# Sequence edits to a minibinder against a polyketide cyclase

The target is a polyketide cyclase from Halobacteriovorax.

Target sequence: MKLKHSITINSPLASVWSTTVDVNNWNKWTPTIETSSLNDESFSLGSSATIKQPDMAESIWTITQFEDKESFTWETSVPGLKMIASHRLVEVNPNETTNILILEVKGLLSFILWPILKGKIRNSLEKENEGLKSFCEQR

Starting binder sequence: SDEALVKFLSESFTEKELRFAYRKLEKLIKKLEKKVAKGDKQAKKDLKVAKRVKANVGRAVKVVKRKRLARGE

Computed backbone of the complex, before any changes:
């Protein structure tokens, strides 16, 4: 089960990327994060972060794919549910960047809970992208 | 762990949402039991997982209800 949201940001790719990988400061631009803390020295393959979202349990997300200035994927799981989030930047021109968010949910609970999760996930992806856009454009 | 699942469920969903999931799991388990009776080996594995998940959803319902009652709601 998968949802996607894209937004075009009037900011250079390098600027959007630097904001994206600065995981300790995500609560400054997205309402979807109460606290976020990198558990390792660098934001790279195999690193993890502890993430607390409003109205959700705290979770640990581990980076499973990382391509600098392009994309990353991280995941978290509990018995019966796996969440896989990917972030990808596409340069439209030197001053415009599209951010693509994809969340995939797998496992028995994703199937049972999808009618509830679908709306929650869609709202979260939209708010995250809107926060990123506002932050990168207004500073 | 089962404790991690109960914590996730009780902190991420309302009592109403958890009761909905519980009822869906009951229906799924009945379907899986019929398949197991016909010798479906994959359904046997799925049934074990579904029963474990249902038990933890039930525990999460109790946790959410207890917290609501403690707040006087």
């Amino acid at each position: 089960m998968k949802l996607k949201h894209s937004i075009t940001i009037n900011s250079p790719l390098a600027s959007v990327w630097s904001t994206t990988v600065d995981v300790n400061n995500w609560n400054k631009w997205t309402p979807t994060i109460e606290t976020s803390s990198l558990n390792d020295e660098s934001f790279s393959l195999g690193s993890s972060a502890t993430i607390k979202q409003p109205d959700m349990a705290e979770s640990i997300w581990t980076i499973t794919q990382f391509e600098d200035k392009e994309s990353f994927t991280w995941e978290t799981s509990v018995p019966g549910l796996k969440m896989i989030a990917s972030h990808r930047l596409v340069e439209v021109n030197p001053n415009e960047t599209t951010n693509i968010l994809i969340l995939e949910v797998k496992g028995l609970l994703s199937f049972i809970l999808w009618p509830i999760l679908k709306g929650k996930i869609r709202n979260s992806l939209e708010k995250e992208n809107e926060g990123l856009k506002s932050f990168c454009e207004q500073r | 762990s089962d404790e991690a699942l109960v914590k996730f469920l009780s902190e991420s969903f309302t009592e109403k949402e958890l009761r909905f999931a519980y009822r869906k799991l009951e229906k799924l388990i009945k379907k899986l039991e019929k398949k197991v009776a016909k010798g479906d080996k994959q359904a046997k594995k799925d049934l074990k997982v579904a029963k474990r998940v249902k038990a933890n959803v039930g525990r999460a319902v109790k946790v959410v209800k207890r917290k609501r009652l403690a707040r006087g709601e």

All structures and binding outcomes here come from computation, and none has been measured.

Variant 1. Glu17 to Arg is annotated as affinity-lowering in the prediction. In the binder's second helix, Glu17 rests against target Ile116 and forms a salt bridge with target Lys120. Arg keeps the Ile116 contact but loses the bridge and brings a like charge near the lysine, which probably accounts for the drop. The starting design remains the parent sequence.

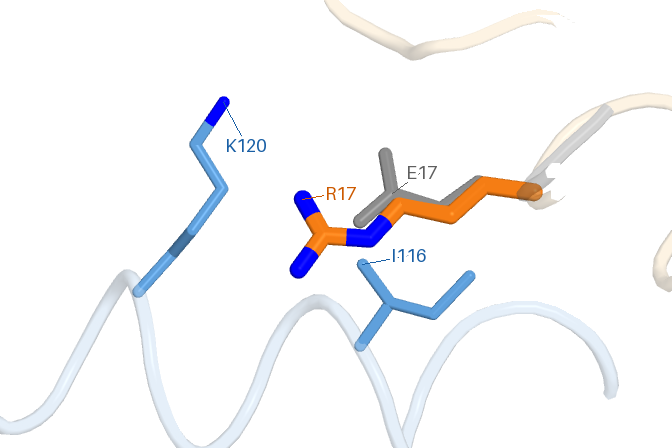
Glu17 to Arg beside target Ile116 and Lys120, with the old side chain in gray, the new one in orange and target residues in blue. Dashes in these pictures mark polar contacts in a single prediction; some don't hold up in repeat predictions, and the text doesn't count them.

Variant 2. If we introduce Arg52 to Met, we see tighter predicted binding. Both side chains reach from the binder's third helix to Pro79 in a target loop, so the contacts alone do not explain the gain. A plausible reading is that an uncharged, nonpolar side chain suits the proline ring better than a charged one. Met52 joins the parent sequence.

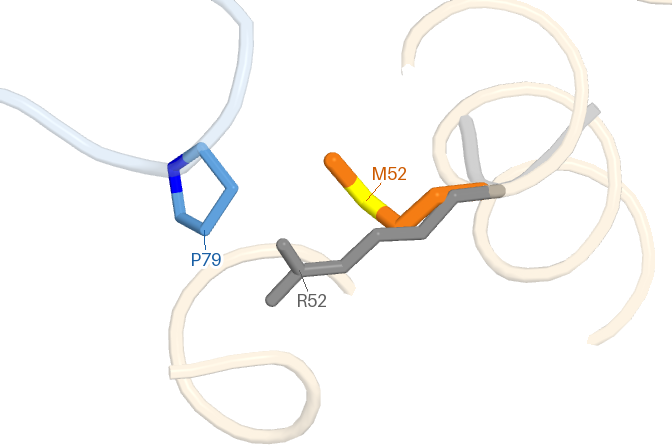
Arg52 to Met, shown with target Pro79.

Variant 3. The Phe13 to Trp variant is predicted to be a far weaker binder than the parent sequence. From a binder loop, either ring touches target Leu113, Ile116, Leu117 and Lys120. With Trp, binder Ser12 gains contact with target Met56, but binder Leu25 and Val53 both lose target Leu108. The larger indole may fit poorly enough to shift the binder along the target helix. Phe13 stays.

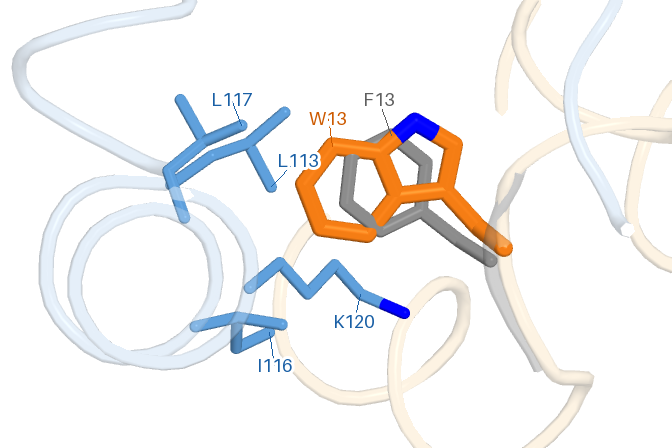
Phe13 to Trp among target Leu113, Ile116, Leu117 and Lys120.

Variant 4. Val53 to Ile is annotated as enhancing predicted affinity. This third-helix position meets target Leu108 and Leu109 before and after the edit. Ile keeps the branched shape of Val and adds a carbon, which likely fills the space against these leucines more completely. Although binder Leu25 loses its contact with Leu108, Ile53 is carried forward alongside Met52.

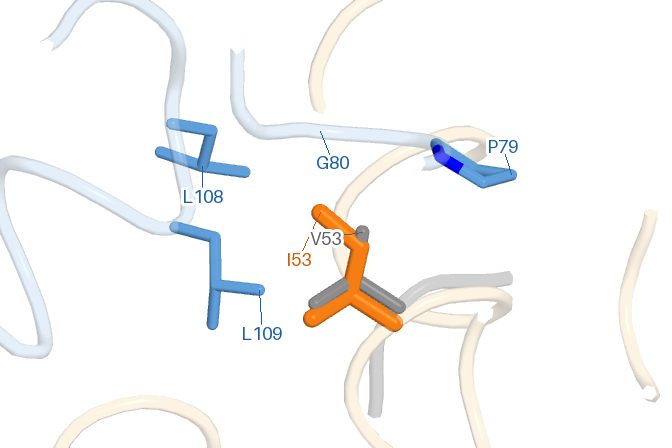
Val53 to Ile near target Pro79, Gly80, Leu108 and Leu109.

Variant 5. Introducing Ser12 to Leu gives much looser modelled binding. Ser12, in the binder's first helix, touches target Met56 and hydrogen-bonds to the backbone of target Ala57. Leu keeps only the Met56 contact. Elsewhere, binder Phe20 loses target Pro115 and binder Lys24 loses target Ile112. The site seems to need a small hydroxyl-bearing side chain, and the edit is dropped.

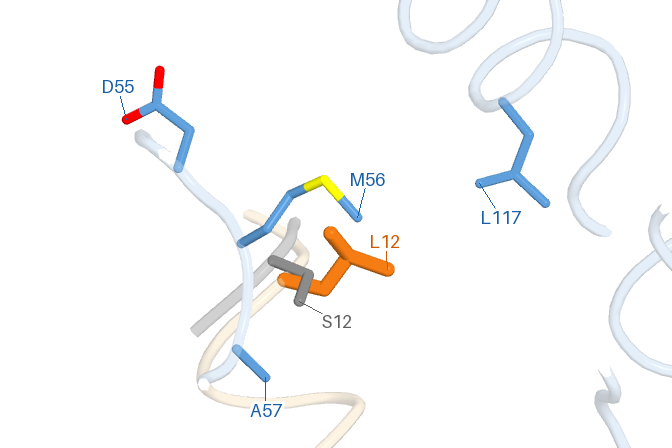
Ser12 to Leu beside target Asp55, Met56, Ala57 and Leu117.

Variant 6. The Ser12 to Tyr variant is expected to bind far more weakly than the parent sequence. Tyr keeps target Met56, reaches Leu117 and Lys120, and makes a backbone hydrogen bond with Lys120, but gives up the serine's bond to Ala57. Binder Glu11 now bonds to that backbone and touches Met56, binder Lys7 meets Ala57, and binder Phe20 loses target Pro115. The new contacts may reflect a binder displaced by the bulky ring rather than a better fit. Ser12 is retained.

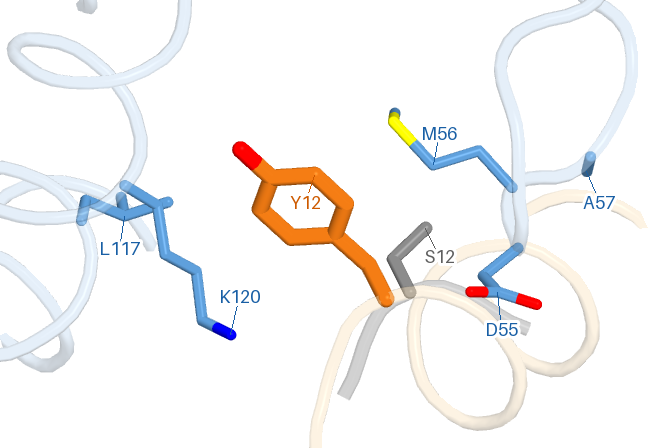
Ser12 to Tyr with target Met56, Ala57, Leu117 and Lys120.

Variant 7. Glu17 to Tyr is annotated as lowering computed affinity. Tyr still touches target Ile116, adds Leu113 and hydrogen-bonds to the backbone of Ile112, but the salt bridge to Lys120 is gone. Binder Phe13, Phe20 and Lys24 also lose target Lys120, Pro115 and Ile112, respectively. As with Arg, giving up the charge pair appears costly, and Glu17 stays.

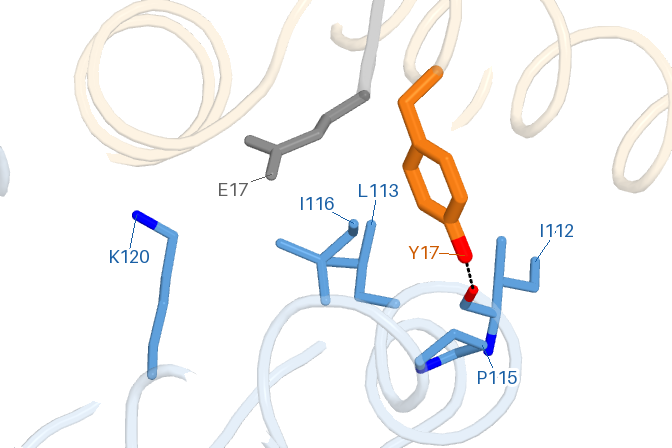
Glu17 to Tyr with target Ile112, Leu113, Ile116 and Lys120.

Variant 8. If we introduce Lys24 to Arg, the model shows tighter binding. Lys24, in the binder's second helix, lies against target Ile112. Arg keeps that contact, adds a hydrogen bond to the Ile112 backbone and extends to target Pro115. Both residues are positively charged, so the benefit probably comes from the reach and hydrogen-bonding geometry of the guanidinium group. The parent sequence now carries Arg24, Met52 and Ile53.

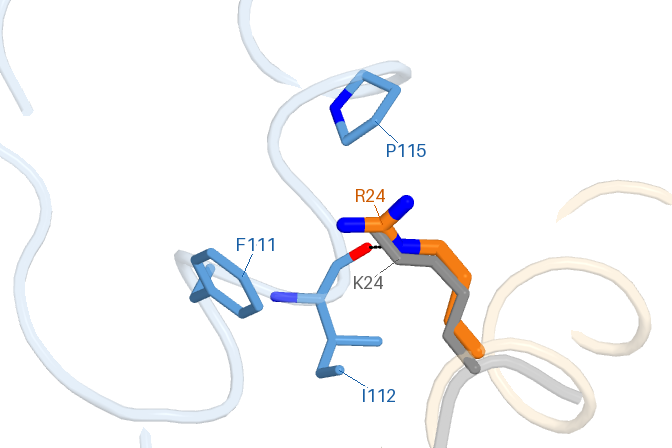
Lys24 to Arg beside target Phe111, Ile112 and Pro115.

Variant 9. The Ala4 to Glu variant is about level with the parent sequence in predicted binding. Ala4, early in the binder's first helix, only grazes target Val78. Glu makes fuller contact with it, while binder Leu9 loses target Leu109. The changes may offset each other, or this position may simply contribute little. The edit is not kept.

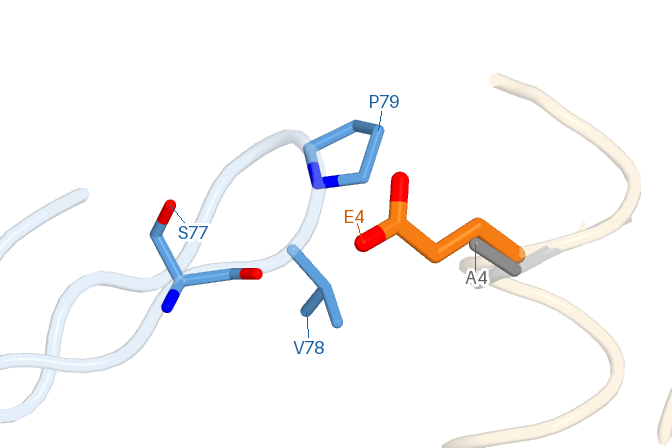
Ala4 to Glu near target Ser77, Val78 and Pro79.

Variant 10. Lys27 to Arg is annotated as affinity-preserving in the model. Neither side chain at this second-helix position makes lasting contact with the target. The same exchange matters at position 24, but here the guanidinium presumably has no partner within reach. The parent sequence is unchanged.

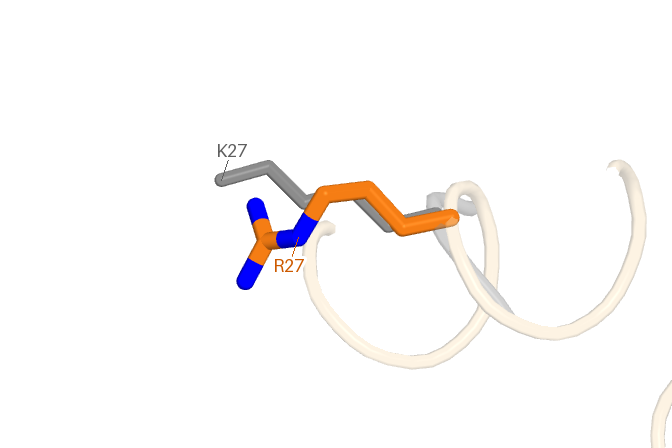
Lys27 to Arg, with no target residue near enough to be drawn.

Variant 11. With Met52 to Phe, predicted binding holds roughly steady. Phe leans on target Pro79 as Met does, while binder Phe13 loses its contact with target Lys120. Read together with the earlier replacement of Arg, this suggests that the proline favors a nonpolar partner, with little preference between a flexible chain and an aromatic ring. Met52 remains.

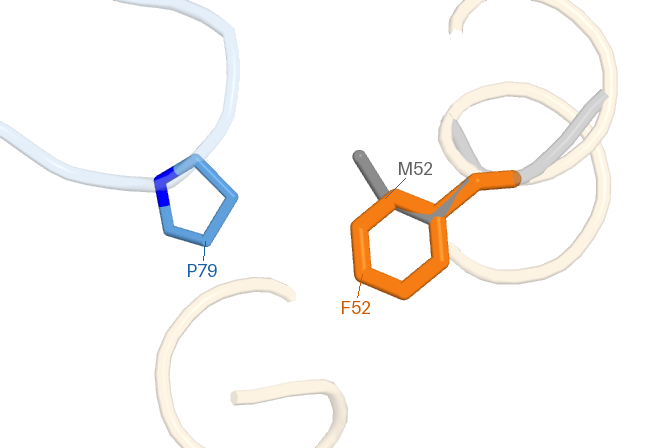
Met52 to Phe, shown with target Pro79.

Variant 12. The Ala4 to Tyr variant is predicted to bind about as well as the parent sequence. Tyr turns the glancing contact with target Val78 into a firmer one, but binder Met52 loses target Pro79. Small, acidic and aromatic residues all fare similarly at position 4, which points to a tolerant edge of the interface. Ala4 stays.

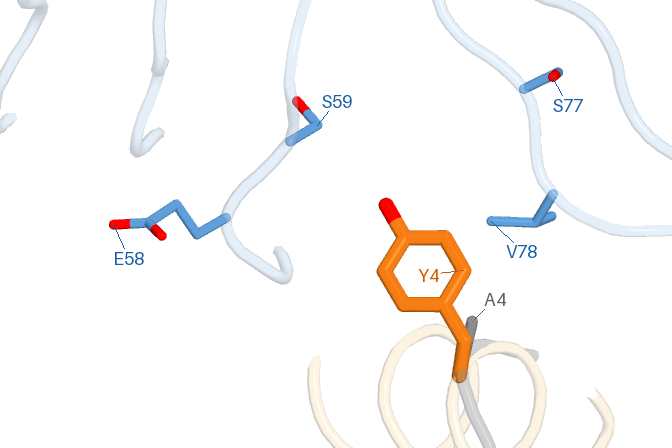
Ala4 to Tyr near target Glu58, Ser59, Ser77 and Val78.

Variant 13. Ile53 to Val is annotated as lowering predicted affinity. This return to the starting residue keeps the contacts with target Leu108 and Leu109, but binder Leu9 loses Leu109 and binder Met52 loses target Pro79. The preference for Ile thus holds with Arg24 present, supporting the idea that its extra carbon improves the local fit. Ile53 is retained.

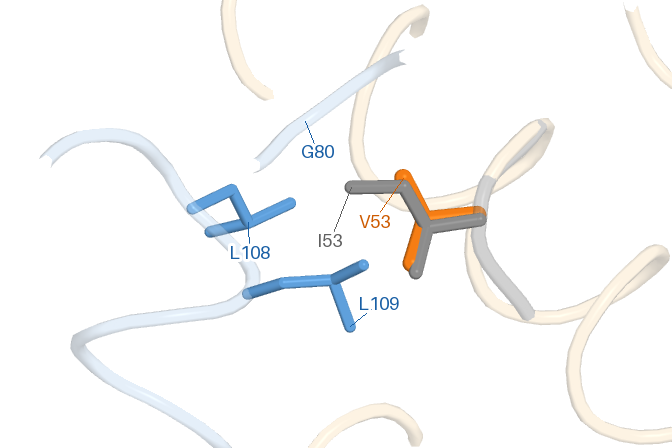
Ile53 to Val beside target Gly80, Leu108 and Leu109.

Variant 14. If we introduce Ala21 to Asn, computed binding becomes much looser. Ala21, in the binder's second helix, just brushes target Ile112 and Leu113. Asn presses against both, and neighboring binder Phe20 loses target Pro115 and Ile116. A larger, polar amide probably sits badly against these hydrophobic residues and pushes the helices apart, although this edit cannot separate size from polarity. It is discarded.

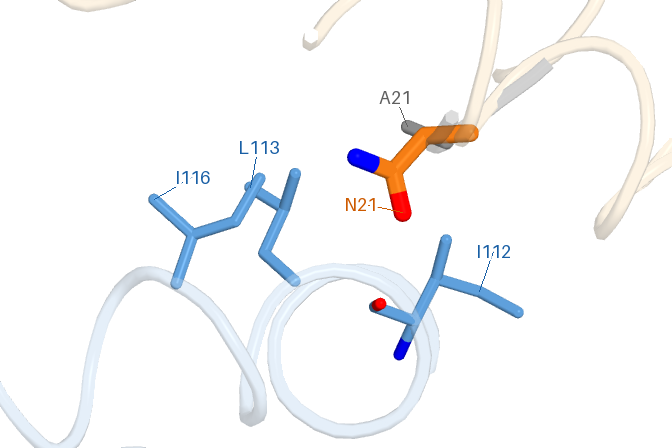
Ala21 to Asn facing target Ile112, Leu113 and Ile116.

Variant 15. The Phe8 to Thr variant is modelled as a weaker binder than the parent sequence. Phe8 extends from the binder's first helix to target Val78 and Leu81. Thr keeps Val78 and touches Ala57 but no longer reaches Leu81, and binder Met52 loses target Pro79. The short, polar side chain likely leaves this hydrophobic patch underfilled. Phe8 stays.

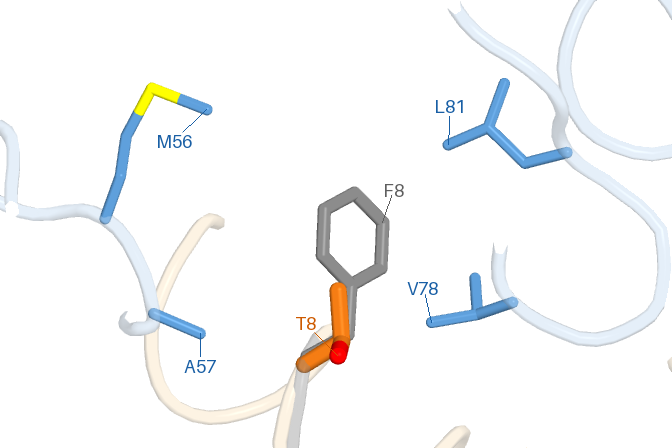
Phe8 to Thr with target Met56, Ala57, Val78 and Leu81.

Variant 16. Ser12 to Phe is annotated as sharply lowering predicted affinity. Like Tyr, Phe touches target Met56, Leu117 and Lys120 and makes a backbone hydrogen bond with Lys120, while binder Lys7 and Glu11 gain the same contacts as with Tyr. The serine's bond to Ala57 is lost, and binder Arg24, Val49 and Ile53 lose target Pro115, Leu108 and Leu109, respectively. Every replacement tried here adds bulk and removes that bond, so either could explain the penalty. Ser12 is kept.

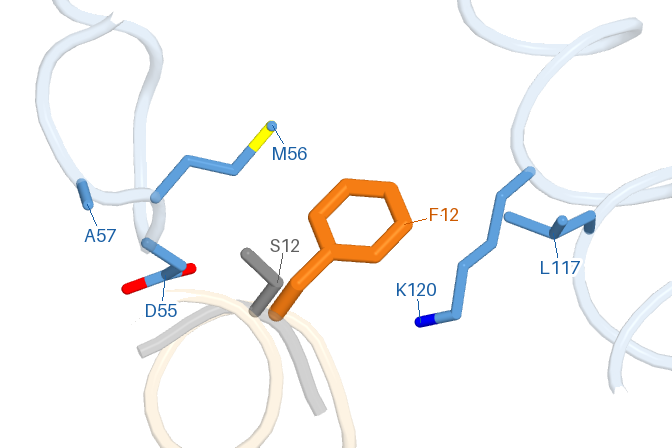
Ser12 to Phe with target Met56, Ala57, Leu117 and Lys120.

The best design overall is variant 8, which combines Arg52 to Met, Val53 to Ile and Lys24 to Arg. It is predicted to bind far better than the starting design, and its interface is modelled with confidence.

Final binder sequence: SDEALVKFLSESFTEKELRFAYRRLEKLIKKLEKKVAKGDKQAKKDLKVAKMIKANVGRAVKVVKRKRLARGE

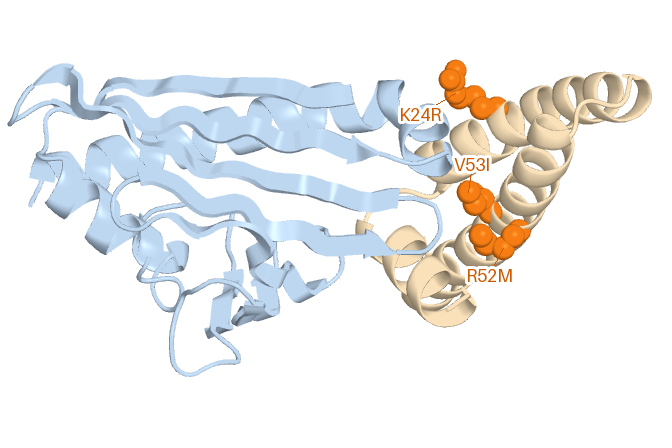
The final complex, with the target in pale blue, the binder in pale orange and the side chains that differ from the start as orange spheres.

The predictions favor a binder that covers the target's hydrophobic helical surface from Leu108 to Leu117, and the nearby Val78, Pro79 and Leu81, with well-fitted nonpolar side chains. On the binder, that means Phe at 8, Phe rather than Trp at 13, Met or Phe at 52, Ile rather than Val at 53, and a small Ala at 21. Binder Leu5, Leu9, Glu11, Phe20, Leu25, Leu28 and Val49 also touch the target, but their preferences are untested.

The favored polar residues each have a specific partner: binder Ser12 bonds to the backbone of target Ala57, binder Glu17 pairs with target Lys120, and binder Arg24 bonds to the backbone of target Ile112. Binder positions 4 and 27 tolerate the edits tried. The predictions argue against removing the negative charge at 17, placing Arg at 52 or shrinking Phe8 to Thr, and most strongly against larger side chains at 12, 13 and 21, where even new local contacts come with losses elsewhere in the interface.